A nanobody against a death-on-curing toxin from Gemmata

The surface this nanobody covered was mostly helical, with charged side chains set among hydrophobic ones and a loop at one edge. It belonged to a death-on-curing family toxin of a type II toxin-antitoxin system from Gemmata sp. JC673. Every structure and every effect on binding described here came from computational prediction, and none was measured.

The target, possibly one domain of the full protein: MTFLTVEQILEIHTEVIRLHGGDPAVHDHGLIESAAYQPQATFDGRYLNPTLPDMASALGFSLTSNHGFKDGNKRIGFTAMDVFLRLNGYKVEADVDDAERVALAVAAHQMNRNDFTEWVRAHIVPLTTE

The starting nanobody: QVQLQESGGGLVQAGGSLRLSCAASGRSVSQISYGWFRQAPGKEREFVAAIQAYEGSTKYVDSVKGRFTISRDNSKNTVYLEMNSLKPEDTAVYYCGASLLPLEDPSDPSEYAYWGQGTQVTVSS

The predicted pose of the binder on its target:
Amino acid sequence: MTFLTVEQILEIHTEVIRLHGGDPAVHDHGLIESAAYQPQATFDGRYLNPTLPDMASALGFSLTSNHGFKDGNKRIGFTAMDVFLRLNGYKVEADVDDAERVALAVAAHQMNRNDFTEWVRAHIVPLTTE
Amino acid sequence: QVQLQESGGGLVQAGGSLRLSCAASGRSVSQISYGWFRQAPGKEREFVAAIQAYEGSTKYVDSVKGRFTISRDNSKNTVYLEMNSLKPEDTAVYYCGASLLPLEDPSDPSEYAYWGQGTQVTVSS
């Protein structure tokens, strides 16, 4: 299992802001560090998020809802989750409007972690090489 | 930050071959999406070829399919464009572009955040 570092998340956020606009400033670096750690968090020697969908959901949900960045929290949440999946041989495959609806719901605290995890589980596919 | 340096351009006769290199610094080439673009005088920059971060899938513009091959070498942290059966119409400055994100549309230059300075390819008849 390959995890994203805080530095990688910050670099991805900068590129997200370049493409989609907004303020690149960080509100709270500690919230970004917390979100980045969630996929690999352990208790009693076991992952708290034991499957790839659980880990991806923990990352995406935390980045989206923790509000560690001034702008782009929804987009960094989904983008970082997708990059994490790709590092581990998968990707998100979902209708663009549905993914946007889900991201907005997470950001507005209208979708809990469990429901988001089930959405992620239903929308990840293996990468194909060409 | 990713820094890109193209090399390998030059003058070649029609039917000849060249290999362009795009050396990257700052991050592993396997975690970066790359595109080769070219620009002839008085024309817009046009897409040539791309390779996606991670899985390494490739895309080519139709006019170069079967003649050009994009590849990457992780040990040298370098992306290549092998150009065979070159035609005068291939004459251009070739640019290497990079993105830290998977590309949704590899042919769209706005998806690439980093660019090299370009290398001249001239194909004489």

Residues are numbered sequentially along each chain, not by an antibody scheme. At the start, the binder's CDR3 lay against the target helix carrying Glu11, Ile12, Glu15 and Arg18, and also reached the target's Arg86. In CDR1, Arg27 formed a salt bridge with the target's Glu11, while CDR2 met the target's Arg86, Leu87 and Leu127. Each step was made on the best design so far and compared with it.

Step 1. P102D sharply decreased predicted affinity. The binder's Pro102, in CDR3, had rested against the target's Arg86, and the aspartate variant could not be placed with confidence. An acid beside an arginine might sound attractive, but the target's Asp82 was also close, so charge repulsion or the loss of a nonpolar contact may have been responsible. Proline stayed.

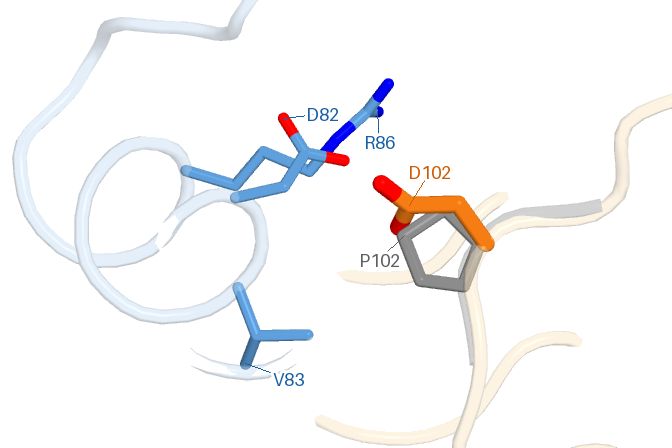
P102D laid onto the earlier design's pose near the target's Asp82, Val83 and Arg86, with the old side chain gray, the new one orange and target residues blue. Throughout, dashed lines are the polar contacts of just the one model drawn; a bond that most other predictions lack is treated as absent in the text.

Step 2. With E55H, predicted affinity decreased. Glu55, in the binder's CDR2, had formed a salt bridge with the target's Arg86 and packed against Leu127. No reliable pose emerged for histidine, which lacks the negative charge that this pairing probably needed. The swap was dropped.

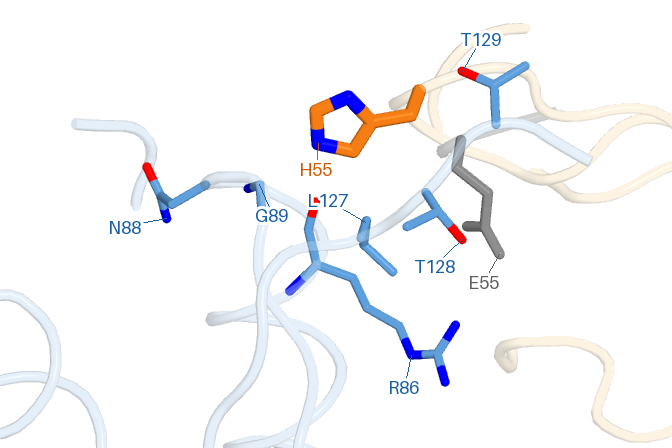
E55H with the target's Arg86, Leu127 and Thr128 among the residues drawn.

Step 3. Y112D brought a large decrease in predicted affinity and was discarded. The binder's Tyr112 had only grazed the target's Arg18, and the variant had no dependable pose. So faint a contact did not explain the loss; the ring may have helped support the shape of CDR3.

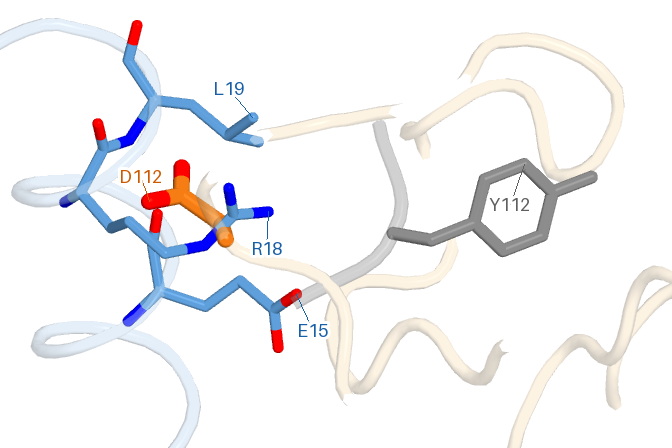
Y112D laid onto the earlier design's pose, beside the target's Glu15, Arg18 and Leu19.

Step 4. Y54W + L101F decreased predicted affinity steeply. The binder's Tyr54 had lain against the target's Arg86 and Leu87, and its Leu101 against Ile12 and Glu15. Both swaps added bulk where the chains already met, and the binding arrangement became uncertain. Crowding was a plausible cause, though it could not be pinned on either swap, and neither was kept.

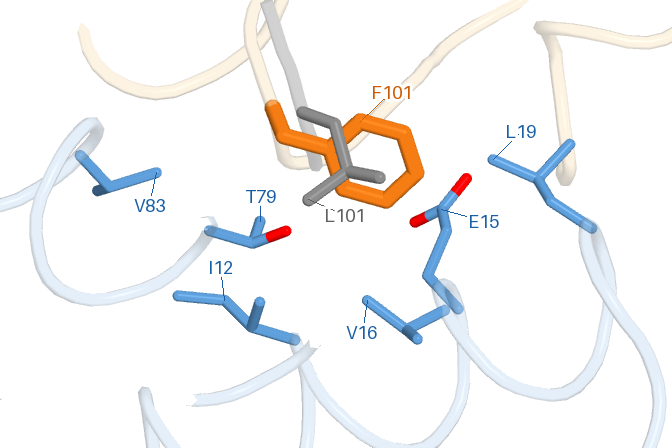
L101F laid onto the earlier design's pose, among the target's Ile12, Glu15, Val16, Leu19, Thr79 and Val83.

Step 5. R27H left predicted affinity about the same. In place of the salt bridge from the binder's Arg27 to the target's Glu11, histidine hydrogen-bonded to that glutamate and packed against it. Elsewhere, the binder's Ser110 lost its backbone hydrogen bond to the target's Arg18. The salt bridge seemed replaceable, but with nothing gained, arginine remained.

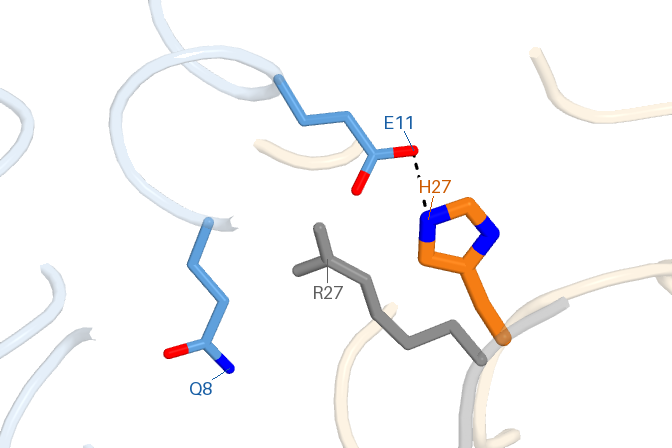
R27H beside the target's Gln8 and Glu11.

Step 6. E111Q produced a large increase in predicted affinity. Glu111, in the binder's CDR3, had merely brushed the target's Glu15, Arg18 and Leu19, whereas glutamine made a backbone hydrogen bond to Arg18. The two side chains are nearly the same size, so removing a negative charge near the target's Glu15 may have let the loop settle closer. This became the best design so far.

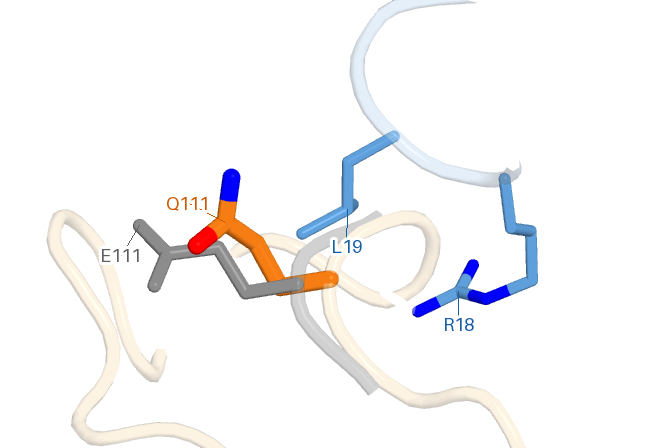
E111Q beside the target's Arg18 and Leu19.

Step 7. Under L100R + Y112P, predicted affinity decreased greatly. The binder's Leu100 had packed against the target's Glu11 and Glu15, with a backbone hydrogen bond to Glu15, while Tyr112 had lightly touched Arg18. The variant gave no trustworthy pose. Arginine might have fitted poorly despite the nearby acids, or proline might have distorted the loop; the pair could not be separated and was set aside.

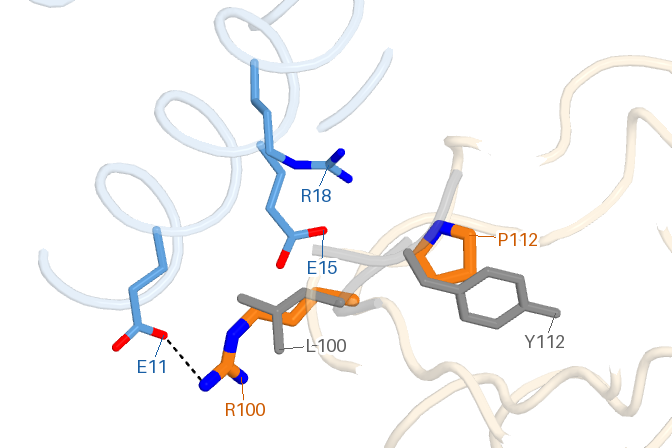
L100R + Y112P with the target's Glu11, Glu15 and Arg18.

Step 8. Y54F + P102L increased predicted affinity substantially. The binder's Phe54 packed against the target's Arg86 and Leu87 as tyrosine had, and Leu102 only skimmed Asp82 and Arg86, where proline had pressed on Arg86. The new contacts appeared elsewhere: the binder's Glu55 now packed against the target's Lys91 and Thr128 and hydrogen-bonded to the Thr128 backbone. The pair may have allowed CDR2 to sit more favorably, although neither swap could take the credit alone. Both were carried forward.

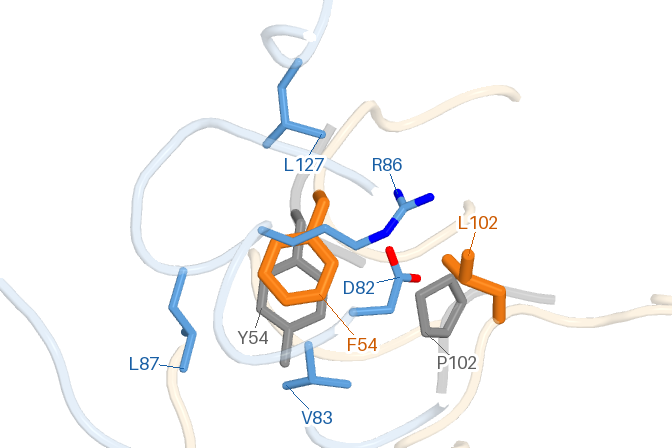
Y54F + P102L with the target's Asp82, Val83, Arg86, Leu87 and Leu127.

Step 9. Predicted affinity increased with S110I. The binder's Ser110 had made a backbone hydrogen bond to the target's Arg18, and isoleucine preserved it while also packing against Leu19. A main-chain bond can survive a change of side chain, and here the new one probably helped by covering a hydrophobic spot on the helix. The best design so far now included Ile110.

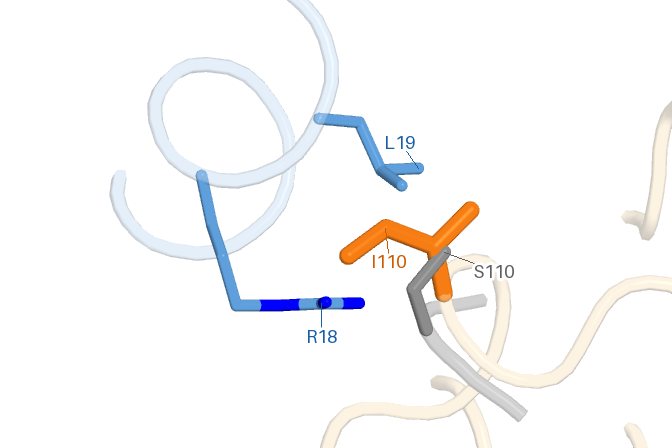
S110I beside the target's Arg18 and Leu19.

Step 10. R27L made no real difference to predicted affinity. The binder's Arg27 had packed against the target's Gln8 and paired with Glu11, which leucine hardly reached. The neighboring Ser28, however, gained backbone hydrogen bonds to the target's Gln8 and Glu11 and packed against Glu7, while the binder's Gln31 left Leu87. CDR1 apparently traded one set of contacts for another, and the swap was not adopted.

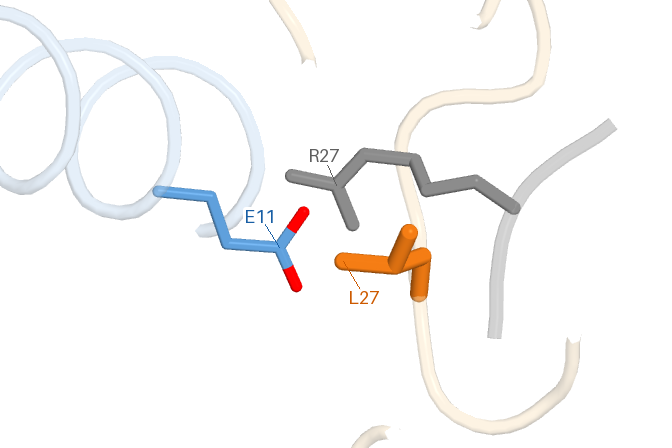
R27L near the target's Glu11, with the old binder laid onto the new pose.

Step 11. After F54Y + E104V, predicted affinity was essentially unchanged. The restored Tyr54 of the binder packed against the target's Arg86 but no longer against Leu87. In CDR3, Glu104 had just touched the target's His20, and valine made no steady contact. Unless the swaps offset each other, either ring served at position 54, hinting that Leu102 had mattered more in step 8. Neither swap was retained.

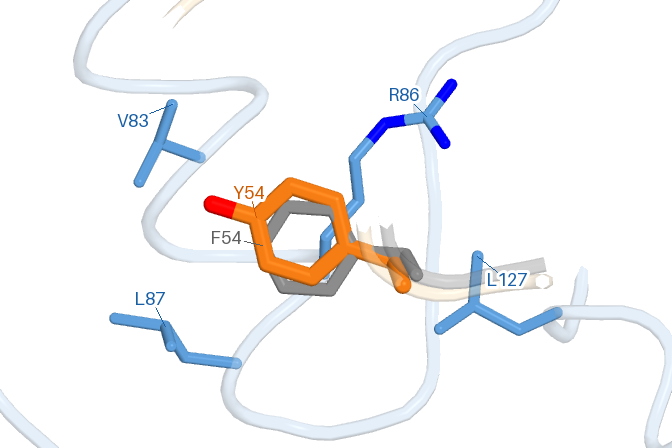
F54Y with the target's Val83, Arg86, Leu87 and Leu127.

Step 12. S99Y caused a large decrease in predicted affinity. The binder's small Ser99 had hydrogen-bonded to the target's Glu15; tyrosine instead packed against Glu15 and Leu19. The binder's Leu100 lost its backbone hydrogen bond to Glu15, its Leu101 moved from Glu15 and Val16 to Ile12 and Thr79, and its Leu102 leaned on Arg86. The ring seemed to have pushed CDR3 out of place, and the added packing did not repay the lost hydrogen bonds. Serine stayed.

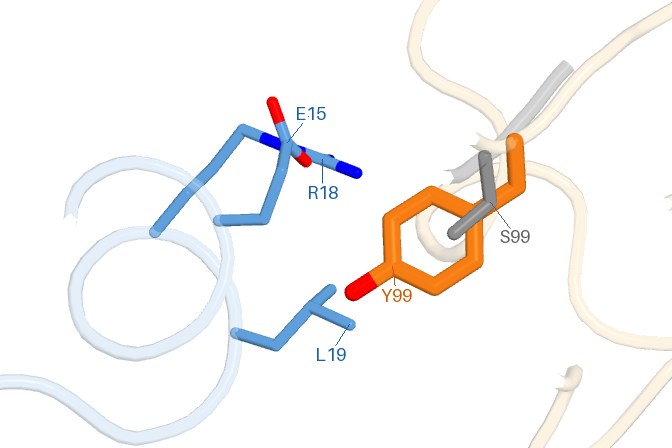
S99Y beside the target's Glu15, Arg18 and Leu19.

Step 13. F54A + L102F decreased predicted affinity by a wide margin. The binder's Ala54 still met the target's Arg86 but gave up Leu87, and Phe102 pressed on Arg86 where leucine had only brushed it. The binder's Glu55 lost its packing and salt bridge with the target's Lys91, and Arg27 lost its salt bridge with Glu11. Removing one ring and adding another may have shifted the whole binder, with the share of each unclear. The pair was rejected.

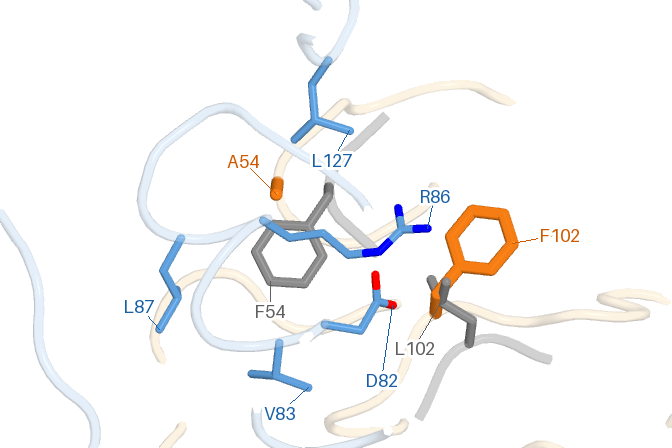
F54A + L102F with the target's Asp82, Val83, Arg86, Leu87 and Leu127.

Step 14. For L102Y, the decrease in predicted affinity was large. The binder's Tyr102 packed against the target's Arg86, replacing leucine's light touch on Asp82 and Arg86. Meanwhile the binder's Glu55 lost its hold on the target's Lys91 and its hydrogen bond to the Thr128 backbone. This single swap suggested that a ring at position 102 was enough to draw CDR2 away from those partners. Leucine was kept.

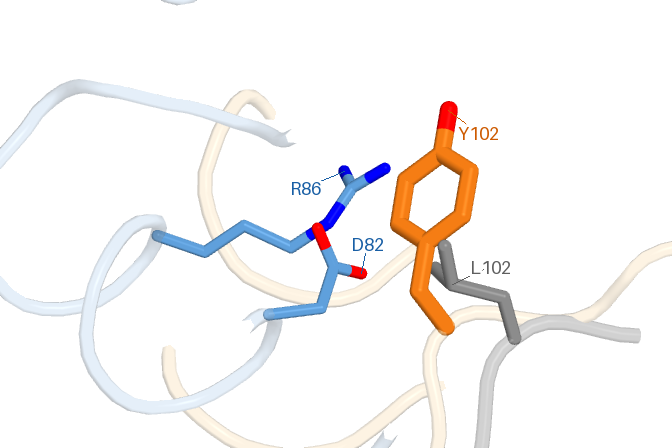
L102Y beside the target's Asp82 and Arg86.

Step 15. Predicted affinity held steady with L100N. Like the binder's Leu100, asparagine packed against the target's Glu15 and made the backbone hydrogen bond to it. It gave up packing on Glu11 but added a further hydrogen bond to Glu15, apparently an even exchange. The position did not seem to require a hydrophobic side chain, though the best design so far stayed as it was.

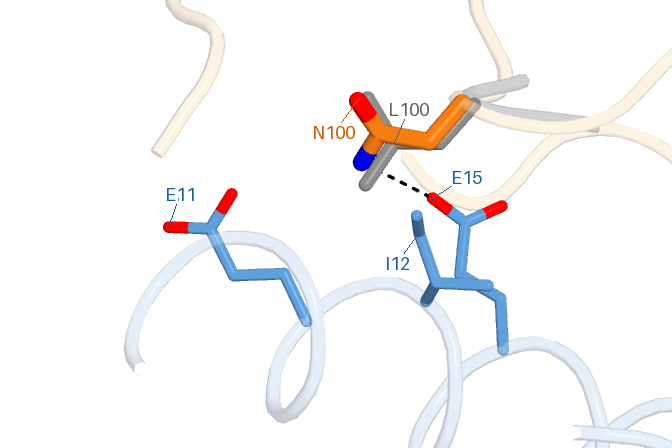
L100N with the target's Glu11, Ile12 and Glu15.

Step 16. S99D + L101F led to a steep decrease in predicted affinity, and neither swap was carried on. The binder's Ser99 had hydrogen-bonded to the target's Glu15, and its Leu101 had packed against Glu15 and Val16. The variant could not be positioned reliably. Aspartate would have faced a like charge, and phenylalanine, as in step 4, may have been too bulky, but it was never tested alone.

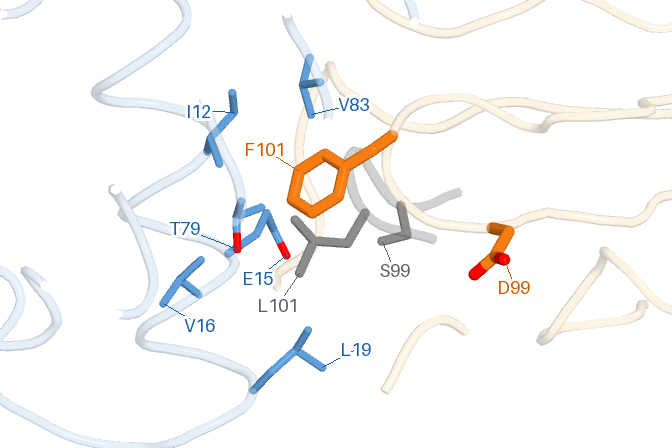
S99D + L101F with the target's Ile12, Glu15, Val16, Leu19, Thr79 and Val83.

Step 17. Q111Y + Y114F decreased predicted affinity. The binder's Gln111 had made a backbone hydrogen bond to the target's Arg18, which tyrosine exchanged for packing against Leu19. At the binder's position 114, either ring barely reached the target's Glu15. The missing hydrogen bond was the likelier cause, although the swaps were not separated. Both were dropped.

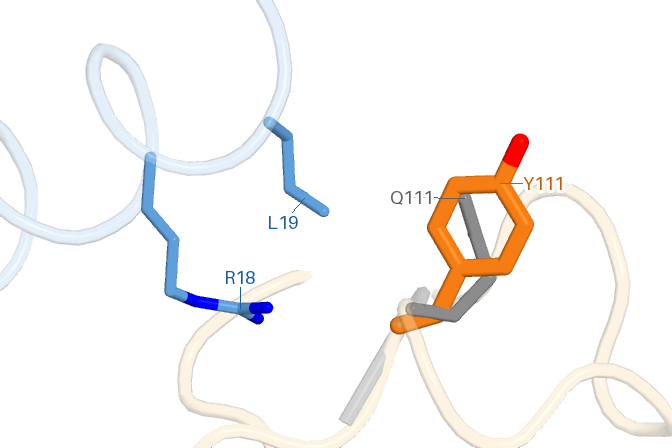
Q111Y beside the target's Arg18 and Leu19.

Step 18. With E55D came a decrease in predicted affinity. The binder's Glu55 had formed salt bridges with the target's Arg86 and Lys91, packed against Lys91, Leu127 and Thr128, and hydrogen-bonded to Thr128. Aspartate only grazed Thr128 and Glu130. The binder's Leu102 gained packing on Arg86, but its Arg27 lost the Glu11 salt bridge and its Gln31 left Leu87. The charge was unchanged, so the shorter side chain probably lacked the reach. Glutamate remained.

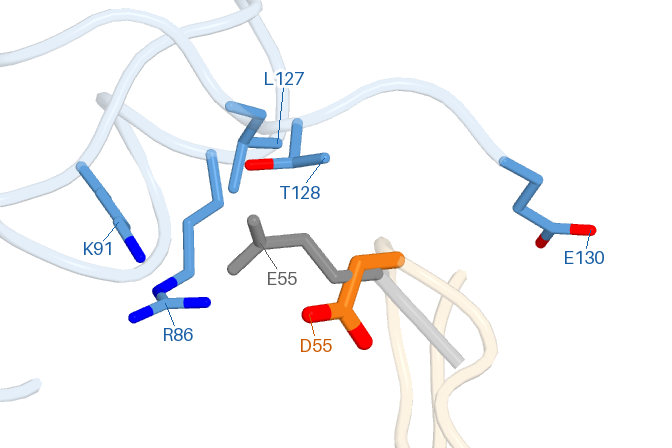
E55D with the target's Arg86, Lys91, Leu127, Thr128 and Glu130.

The best design overall was the one from step 9, carrying Y54F + P102L + S110I + E111Q. Its predicted affinity was far higher than that of the start, and its interface was modelled with confidence.

The final nanobody: QVQLQESGGGLVQAGGSLRLSCAASGRSVSQISYGWFRQAPGKEREFVAAIQAFEGSTKYVDSVKGRFTISRDNSKNTVYLEMNSLKPEDTAVYYCGASLLLLEDPSDPIQYAYWGQGTQVTVSS

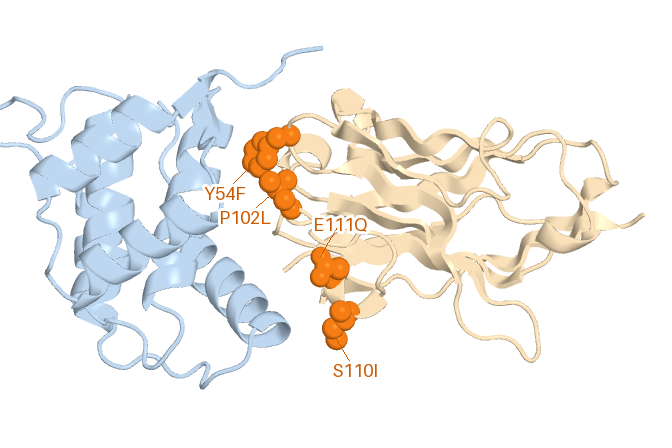
The whole final complex, with the target pale blue, the binder pale orange and the side chains that differ from the start shown as orange spheres.

So what did this target want from a binder? The predictions favored two main points of attachment. One was CDR3 along the helix bearing the target's Glu15, Arg18 and Leu19. There the binder did best with a small hydrogen-bonding serine at 99, leucine or asparagine at 100, leucine at 101, hydrophobic isoleucine at 110 and neutral glutamine at 111, with the backbone hydrogen bonds to Glu15 and Arg18 intact. The other was CDR2, where a full-length glutamate at 55 reached the target's Arg86, Lys91 and Thr128, next to phenylalanine or tyrosine at 54. Leucine at the binder's position 102 suited both, while position 27 tolerated quite different side chains.

The predictions disfavored tyrosine at the binder's positions 99 and 102, acids at 102, 111 and 112, and a shorter or uncharged residue at 55. Phenylalanine at 101 or 102, tryptophan or alanine at 54, and aspartate at 99 appeared only in losing pairs, and so warranted caution. Extra packing was generally not favored when it cost the hydrogen bonds and salt bridges already in place.